User: A tyrosine sits on a helix, right beside an acidic stretch, in this site on putative microplusin from Ixodes. What does an antibody Fv need to bind there?

The target: MKALLFTMTALLLCYSSVSLDYCELEYPDLHKWAVCVGLHSSVNLRTRILEVGKTLSCRNFLCTFGKFCLEGSPDMVLPVHFTAERIAELVTLWKECNLGN

The starting Fv: VH: EVQLVQSGAEVKKPGESLRISCKGSGYDFTKGSIEWVRQMPGKGLEWMGDIYPKDSETNYSPSFQGHVTISADKSISTAYLQWSSLKASDTAMYYCARSVRGGGPVMQYWGQGTLVTVSS VL: DIVMTQTPLSLPVTPGEPASISCKSSQSLYNEDFEINLLTWYLQKPGQSPQLLIYWASDRFSGVPDRFSGSGSGTDFTLKISRVEAEDVGVYYCQNTYTEPRTFGQGTKLEIK

Here is the predicted structure of the unmutated complex.
């Protein structure tokens, strides 16, 4: 019982610590990810990203995500702007957009 | 929260070797880069180079290429700046700074500096 | 290498008055994909490490007072302080954050006269 709970807790912490690492992408790959998010995000998520980008004076998603990186780590910045459901979609897009060569 | 703590001041003679350090805390050291900046006495800031600790990819300003070595040991969250043979002209304050990759190489957090004095 | 040229190099100001610092780059710092200018401003107060003031030419870093503003595009950039305070004393640097080597301007020393 104690070992099982510890294992579940460790798995959750590992998942949290590795999720959205978009701030570690070099500029060309961040651009590719921003484009992929624009193409494949739900209307709900896309609309919210556009709303936040407007407040940041950003004209595209690349600018918006770049500014997020300058405000702090994704774990700290994304909850300021997005619901857990929207963050979960971003995590899915991180996996599905097939970044890296 | 994010802190960069540099090693203490050094007084050296020309020809001696030296390695100074920059230890990061309050963040995952393998995320983001460490930049090195020189400030000679009474002078402005000069970008020396950077390192990405995750894979040790380094970039040098042409003015410093071959004159210093930038390295990191990610297991102890520490970056290094090293000379194999110091010159009097190496007398300066040396800063490390953290930058993120996705937001451009903007130096958001700075170490306190390490004063290196090289005199005969 | 991109040369960054600041003017003036020395800027004595009366407290409460505005100040303006120019930074010119030898090449454009405008990134077409981000649609931003990759020009950064720092302040180094006496005896301290540099601190970030403005990134992307016009965006204030967290905690920087709104009396600081950055403007400009391409090769011509300006840092303004609307009302100088005693705590604003120090050396202001612009930096090319567009390409390597990421060169600094010479610095502008702001002093209270």
């Amino acid at each position: 019982m104690k070992a099982l709970l510890f294992t579940m807790t460790a798995l959750l912490l590992c998942y949290s610590s590795v999720s959205l690492d978009y701030c570690e992408l070099e500029y060309p790959d961040l651009h590719k990810w921003a484009v992929c998010v624009g193409l494949h995000s739900s209307v709900n998520l896309r609309t919210r990203i556009l709303e936040v980008g407007k407040t940041l004076s950003c004209r595209n998603f690349l600018c918006t995500f770049g500014k997020f990186c300058l405000e702090g780590s994704p774990d700290m910045v994304l909850p300021v702007h997005f619901t857990a459901e929207r963050i979960a979609e971003l995590v899915t897009l991180w996996k599905e957009c097939n970044l890296g060569n | 929260e994010v802190q960069l703590v540099q090693s203490g001041a050094e007084v050296k003679k020309p020809g001696e070797s030296l390695r100074i350090s920059c230890k990061g805390s309050g963040y995952d050291f393998t995320k983001g880069s460490i930049e090195w900046v020189r400030q000679m006495p009474g002078k402005g800031l000069e970008w020396m180079g950077d390192i990405y600790p995750k894979d040790s990819e380094t970039n040098y300003s042409p003015s410093f290429q071959g004159h210093v070595t930038i390295s990191a040991d990610k297991s102890i969250s520490t970056a290094y700046l090293q000379w194999s043979s110091l010159k009097a002209s190496d007398t300066a304050m040396y800063y490390c700074a953290r930058s993120v990759r996705g937001g451009g190489p903007v130096m958001q957090y700075w170490g306190q500096g390490t004063l290196v004095t090289v005199s005969s | 290498d991109i040369v960054m040229t600041q003017t003036p190099l020395s800027l004595p100001v009366t407290p409460g008055e505005p100040a303006s610092i120019s930074c010119k780059s030898s090449q454009s710092l405008y990134n077409e994909d981000f649609e931003i200018n990759l020009l950064t401003w720092y302040l180094q107060k006496p005896g301290q490490s540099p601190q970030l003031l403005i990134y992307w030419a016009s965006d204030r870093f967290s905690g920087v007072p709104d009396r600081f503003s950055g403007s400009g595009s391409g090769t011509d950039f300006t840092l303004k302080i609307s009302r100088v305070e005693a705590e604003d004393v120090g050396v202001y640097y612009c930096q090319n954050t567009y390409t390597e080597p990421r060169t600094f301007g010479q610095g502008t020393k702001l002093e209270i006269k």

Expert: Every structure and effect on binding described here is computed, not measured. With residues numbered sequentially along each chain, that tyrosine is target Y27. The light chain meets it and forms salt bridges with target R59 and K67. The heavy chain engages target D21, E24 and E26, and both chains touch target L70.

User: What do light-chain N31Q and F34Y do together?

Expert: The pair is predicted to be beneficial and becomes the current lead. In CDR-L1, the tyrosine keeps phenylalanine's contacts with target Y27 and L62 and adds target H31. Neither amide at light-chain position 31 holds a steady contact. The added packing may help, but neither mutation is tested alone.

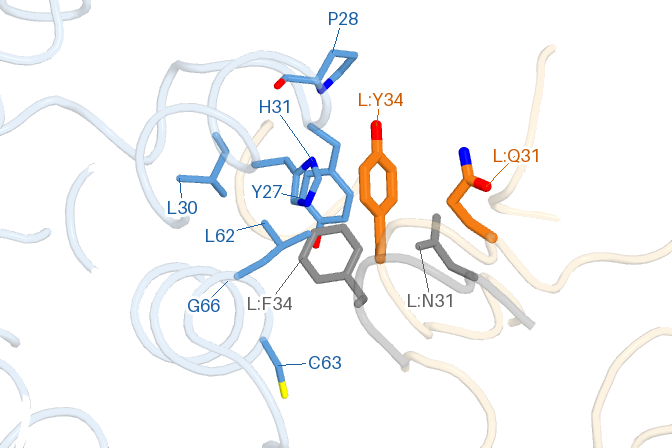
Light-chain N31Q and F34Y near target Y27, H31 and L62, with old side chains gray, new ones orange and target residues blue. Only one of the repeated predictions is pictured each time, with dashes for its possible hydrogen bonds; the discussion ignores those that don't recur across predictions.

User: And heavy-chain Y52R?

Expert: This variant is a poorer predicted binder. The CDR-H2 tyrosine hydrogen-bonds to target E24, whereas arginine only grazes it. A complementary charge apparently cannot replace a well-placed hydrogen bond.

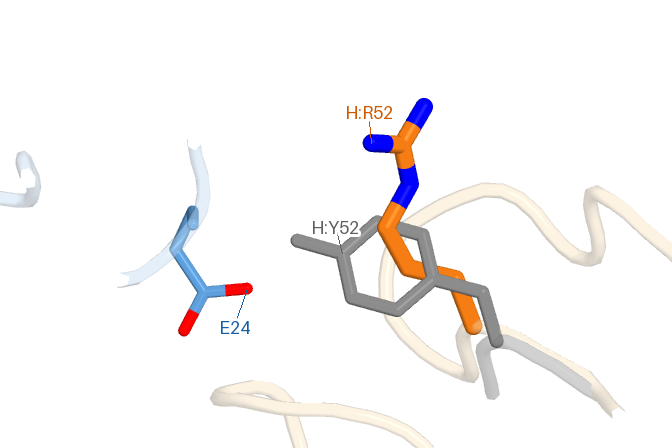
Heavy-chain Y52R beside target E24.

User: How does light-chain E35T fare?

Expert: The predicted effect is negative. This CDR-L1 position trades a salt bridge with target R59 for a hydrogen bond to target N60, suggesting that the charge pair is worth more.

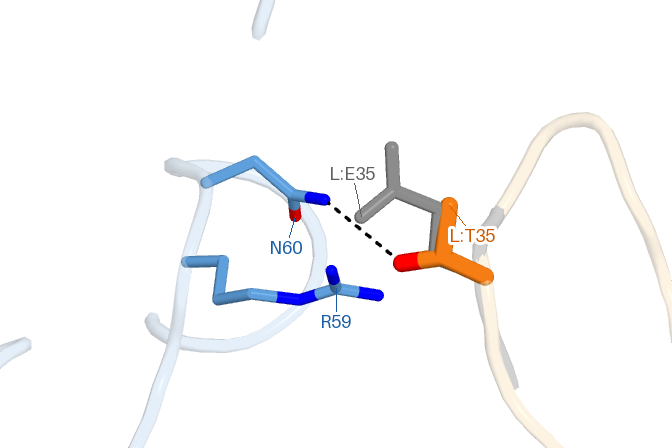
Light-chain E35T with target R59 and N60.

User: What about heavy-chain R101S with G102Q?

Expert: The calculation strongly disfavors them. In the current lead's CDR-H3, the arginine lies against target E24 and forms a salt bridge with target E26, while the glycine bonds backbone to backbone with target C23. The variant cannot be placed reliably, so its contacts are unknown, as is each mutation's share of the loss.

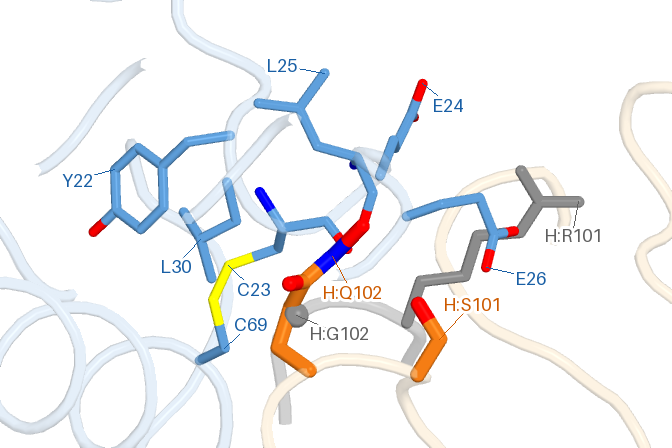
Heavy-chain R101S and G102Q near target C23, E24 and E26.

User: Suppose heavy-chain Q108I comes with light-chain F61T?

Expert: That is predicted to be deleterious. Isoleucine in CDR-H3 still rests against target L70 but cannot make glutamine's hydrogen bond to its backbone. In CDR-L2, threonine loses phenylalanine's faint contact with the same leucine. Either loss could matter.

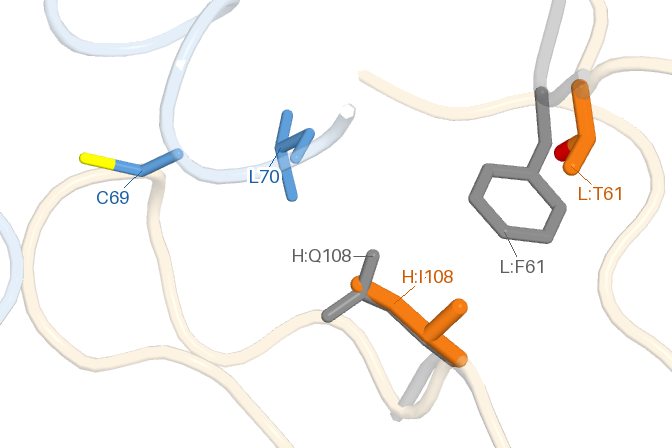
Heavy-chain Q108I and light-chain F61T with target C69 and L70.

User: What happens with light-chain E100R?

Expert: It is a much better predicted binder and becomes the current lead. The CDR-L3 glutamate has no stable target contact, whereas arginine forms a salt bridge with target E26. Heavy-chain E57 also no longer sits close to that acid, and light-chain Q31 gains a hydrogen bond to target Y27. Better charge matching probably explains the gain.

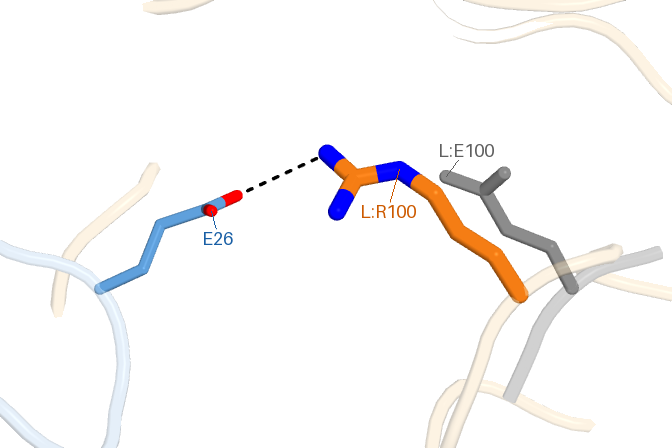
Light-chain E100R beside target E26.

User: And light-chain E35D plus I36V?

Expert: They are predicted to be neutral, so the current lead stays. The shorter acid preserves the salt bridge with target R59, and valine, like isoleucine, only brushes target C63 from CDR-L1.

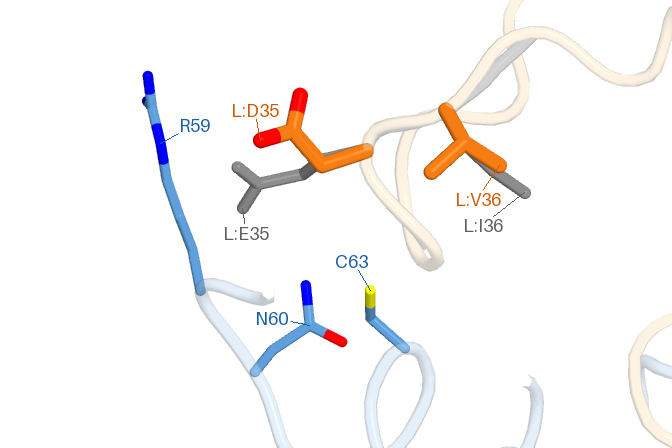
Light-chain E35D and I36V near target R59, N60 and C63.

User: How about heavy-chain G103S with light-chain D33Q?

Expert: The calculation disfavors this variant. The CDR-H3 serine presses against target L70, which glycine hardly reaches. In CDR-L1, glutamine still touches target H31 but loses the aspartate residue's hydrogen bonds to target Y27, H31 and N60. The pair alone cannot show which change is responsible.

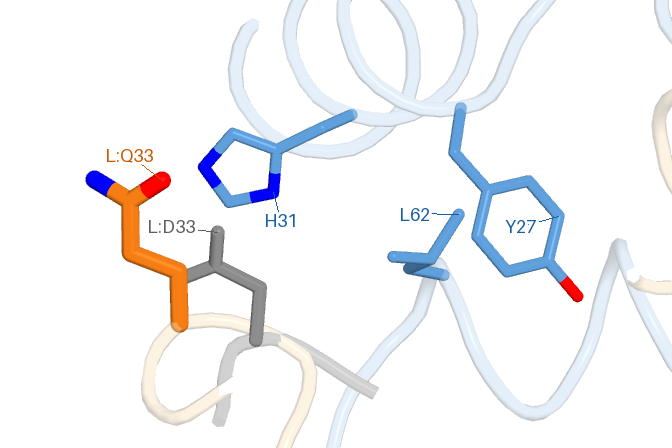
Light-chain D33Q with target Y27, H31 and L62.

User: What does light-chain I36V do alone?

Expert: Its predicted effect is negligible, and it is not kept. Valine loses isoleucine's marginal contact with target C63, which seems to contribute little.

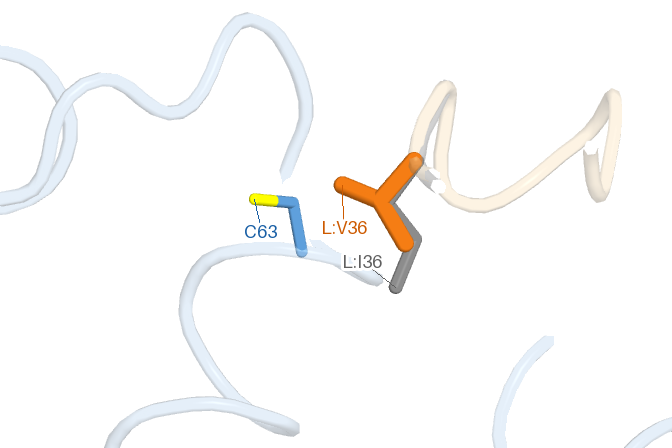
Light-chain I36V near target C63.

User: And heavy-chain V106F?

Expert: It is predicted to be strongly deleterious. Both side chains reach target L70 from CDR-H3, but with phenylalanine, light-chain D33 loses hydrogen bonds to target H31 and N60, and light-chain Y34 leaves target C63. The bulkier ring may shift how the whole Fv sits.

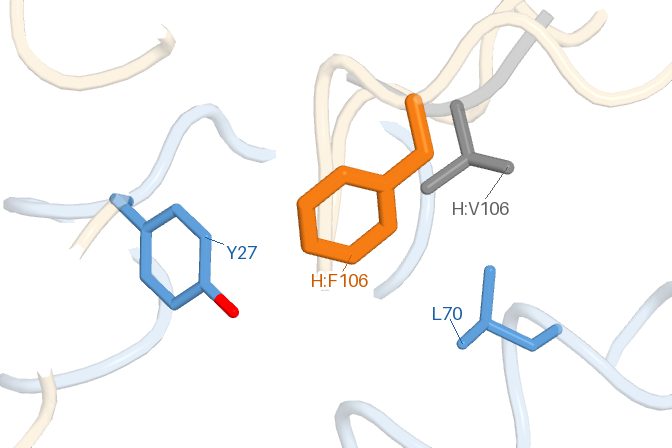
Heavy-chain V106F with target Y27 and L70.

User: What about heavy-chain G103S by itself?

Expert: This is a much poorer predicted binder. Glycine skims target L30, G66 and L70. Serine packs against target L70, but the same light-chain contacts disappear as with heavy-chain V106F, so there is probably too little room for a side chain. The milder loss alongside light-chain D33Q has no clear explanation in the contacts.

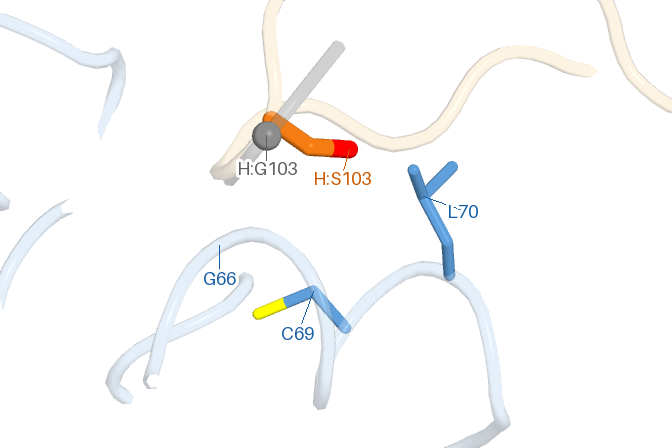
Heavy-chain G103S near target G66, C69 and L70.

User: How do heavy-chain K31R and light-chain E35D fare?

Expert: Their predicted effect is negative. The CDR-H1 arginine keeps lysine's contacts with target D21 and E24 and adds a salt bridge to target D75, while the aspartate still pairs with target R59. However, CDR-L1 loses hydrogen bonds to target Y27 and H31, which may outweigh the extra bridge.

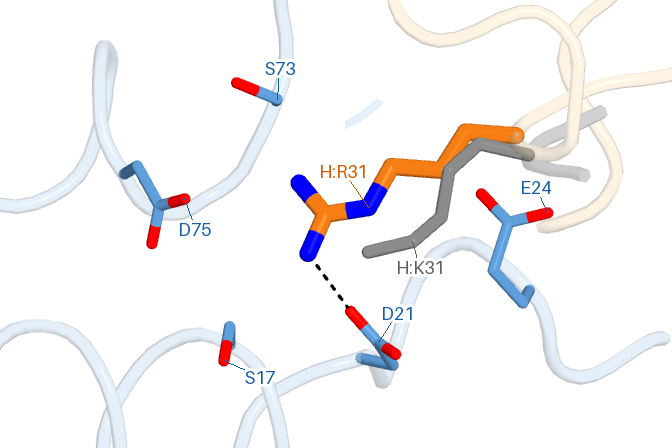
Heavy-chain K31R with target D21, E24 and D75.

User: And light-chain E35D with L38F?

Expert: The calculation favors this variant, which becomes the current lead. Aspartate retains the bridge to target R59, and phenylalanine in CDR-L1 packs against target Y27, where leucine has no lasting contact. CDR-H3 gains contacts with target C23, L25 and Y27 while giving up some with target C69 and L70. Aromatic packing is a plausible cause, since the other variants containing light-chain E35D bring no gain, but L38F is not tested alone.

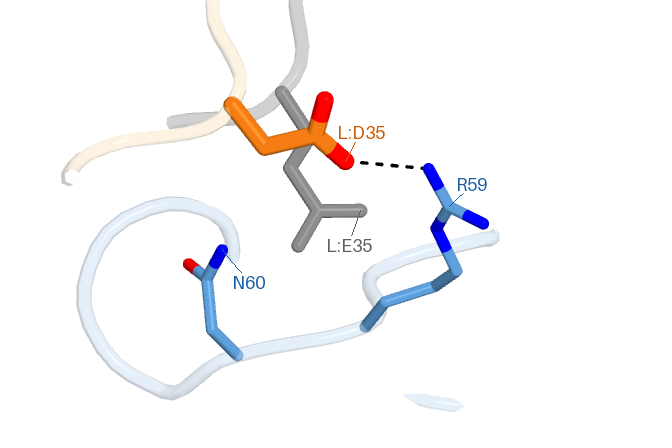
Light-chain E35D beside target R59 and N60.

User: What does heavy-chain G103D do?

Expert: It is predicted to be highly deleterious. Glycine lightly touches target Y27, G66, C69 and L70. Aspartate keeps only the first of these, and neighboring CDR-H3 residues lose contacts with target C23, L25 and Y27. As with serine, crowding is a likely cause, and the charge may add to the cost.

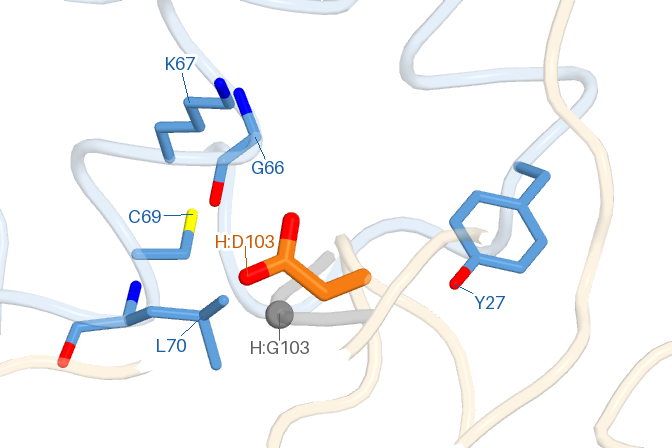
Heavy-chain G103D near target Y27, G66, C69 and L70.

User: What about light-chain D59N with R102F?

Expert: The predicted effect is large and negative. In CDR-L2, the salt bridge with target K67 becomes a hydrogen bond. In CDR-L3, phenylalanine loses arginine's glancing contact with target E26. Each mutation removes a charge complementary to the target, so both may contribute.

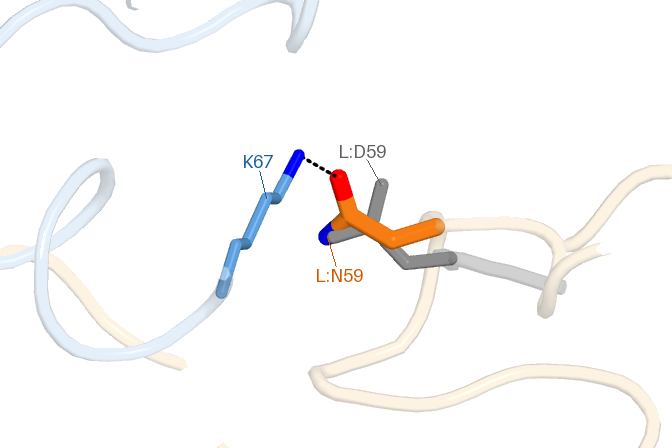
Light-chain D59N beside target K67.

User: And heavy-chain G102S with light-chain R102Q?

Expert: The calculation strongly disfavors the pair. Serine keeps glycine's backbone bond to target C23 and adds contacts with target L25 and L30, but loses the bond to target Y27, which heavy-chain P105 also leaves. Glutamine removes the positive charge near target E26. A shifted loop, the lost charge or both could be responsible.

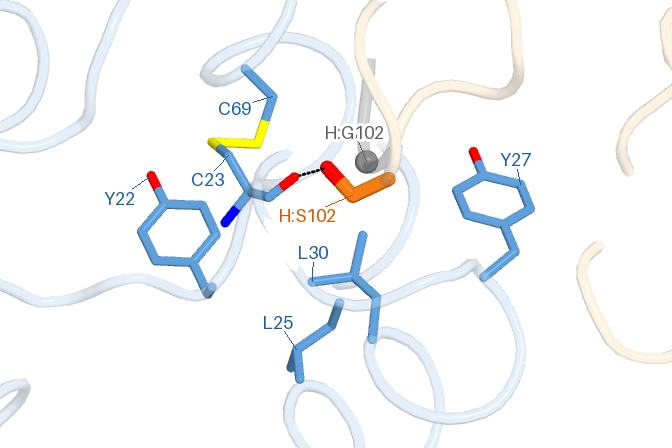
Heavy-chain G102S with target C23, L25, Y27 and L30.

User: Which design comes out best overall?

Expert: The one carrying light-chain N31Q, F34Y, E35D, L38F and E100R, with the heavy chain unchanged. It is a much better predicted binder than the starting Fv, and its interface is modelled with confidence.

Its sequence: VH: EVQLVQSGAEVKKPGESLRISCKGSGYDFTKGSIEWVRQMPGKGLEWMGDIYPKDSETNYSPSFQGHVTISADKSISTAYLQWSSLKASDTAMYYCARSVRGGGPVMQYWGQGTLVTVSS VL: DIVMTQTPLSLPVTPGEPASISCKSSQSLYQEDYDINFLTWYLQKPGQSPQLLIYWASDRFSGVPDRFSGSGSGTDFTLKISRVEAEDVGVYYCQNTYTRPRTFGQGTKLEIK

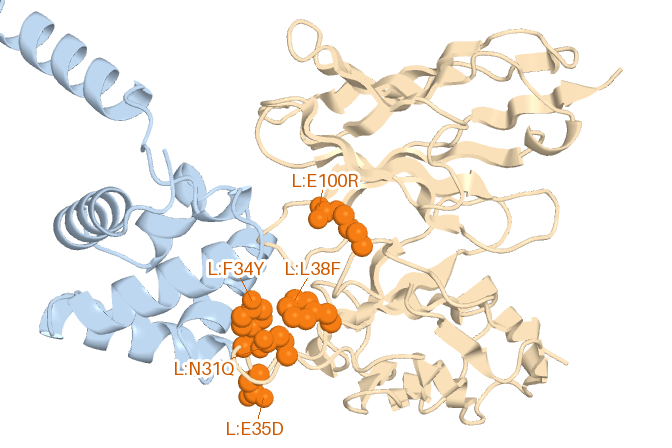
The whole final complex, with the target pale blue, the binder pale orange and side chains that differ from the start as orange spheres.

User: So what does this target want from a binder?

Expert: The predictions favor matched charges around an aromatic center. Heavy-chain K31 pairs with target D21, and heavy-chain R101 and light-chain R100 with target E26. Target R59 suits either acid at light-chain position 35, and target K67 pairs with light-chain D59. Light-chain Y34, F38 and W56 gather around target Y27, while heavy-chain Y52 and Q108 hydrogen-bond to target E24 and the backbone of target L70, respectively.

They also favor small residues where CDR-H3 approaches closely: glycine at heavy-chain position 103, possibly at 102 too, and valine over phenylalanine at 106. They argue against adding bulk there, removing complementary charges, or gaining one contact at the expense of hydrogen bonds elsewhere.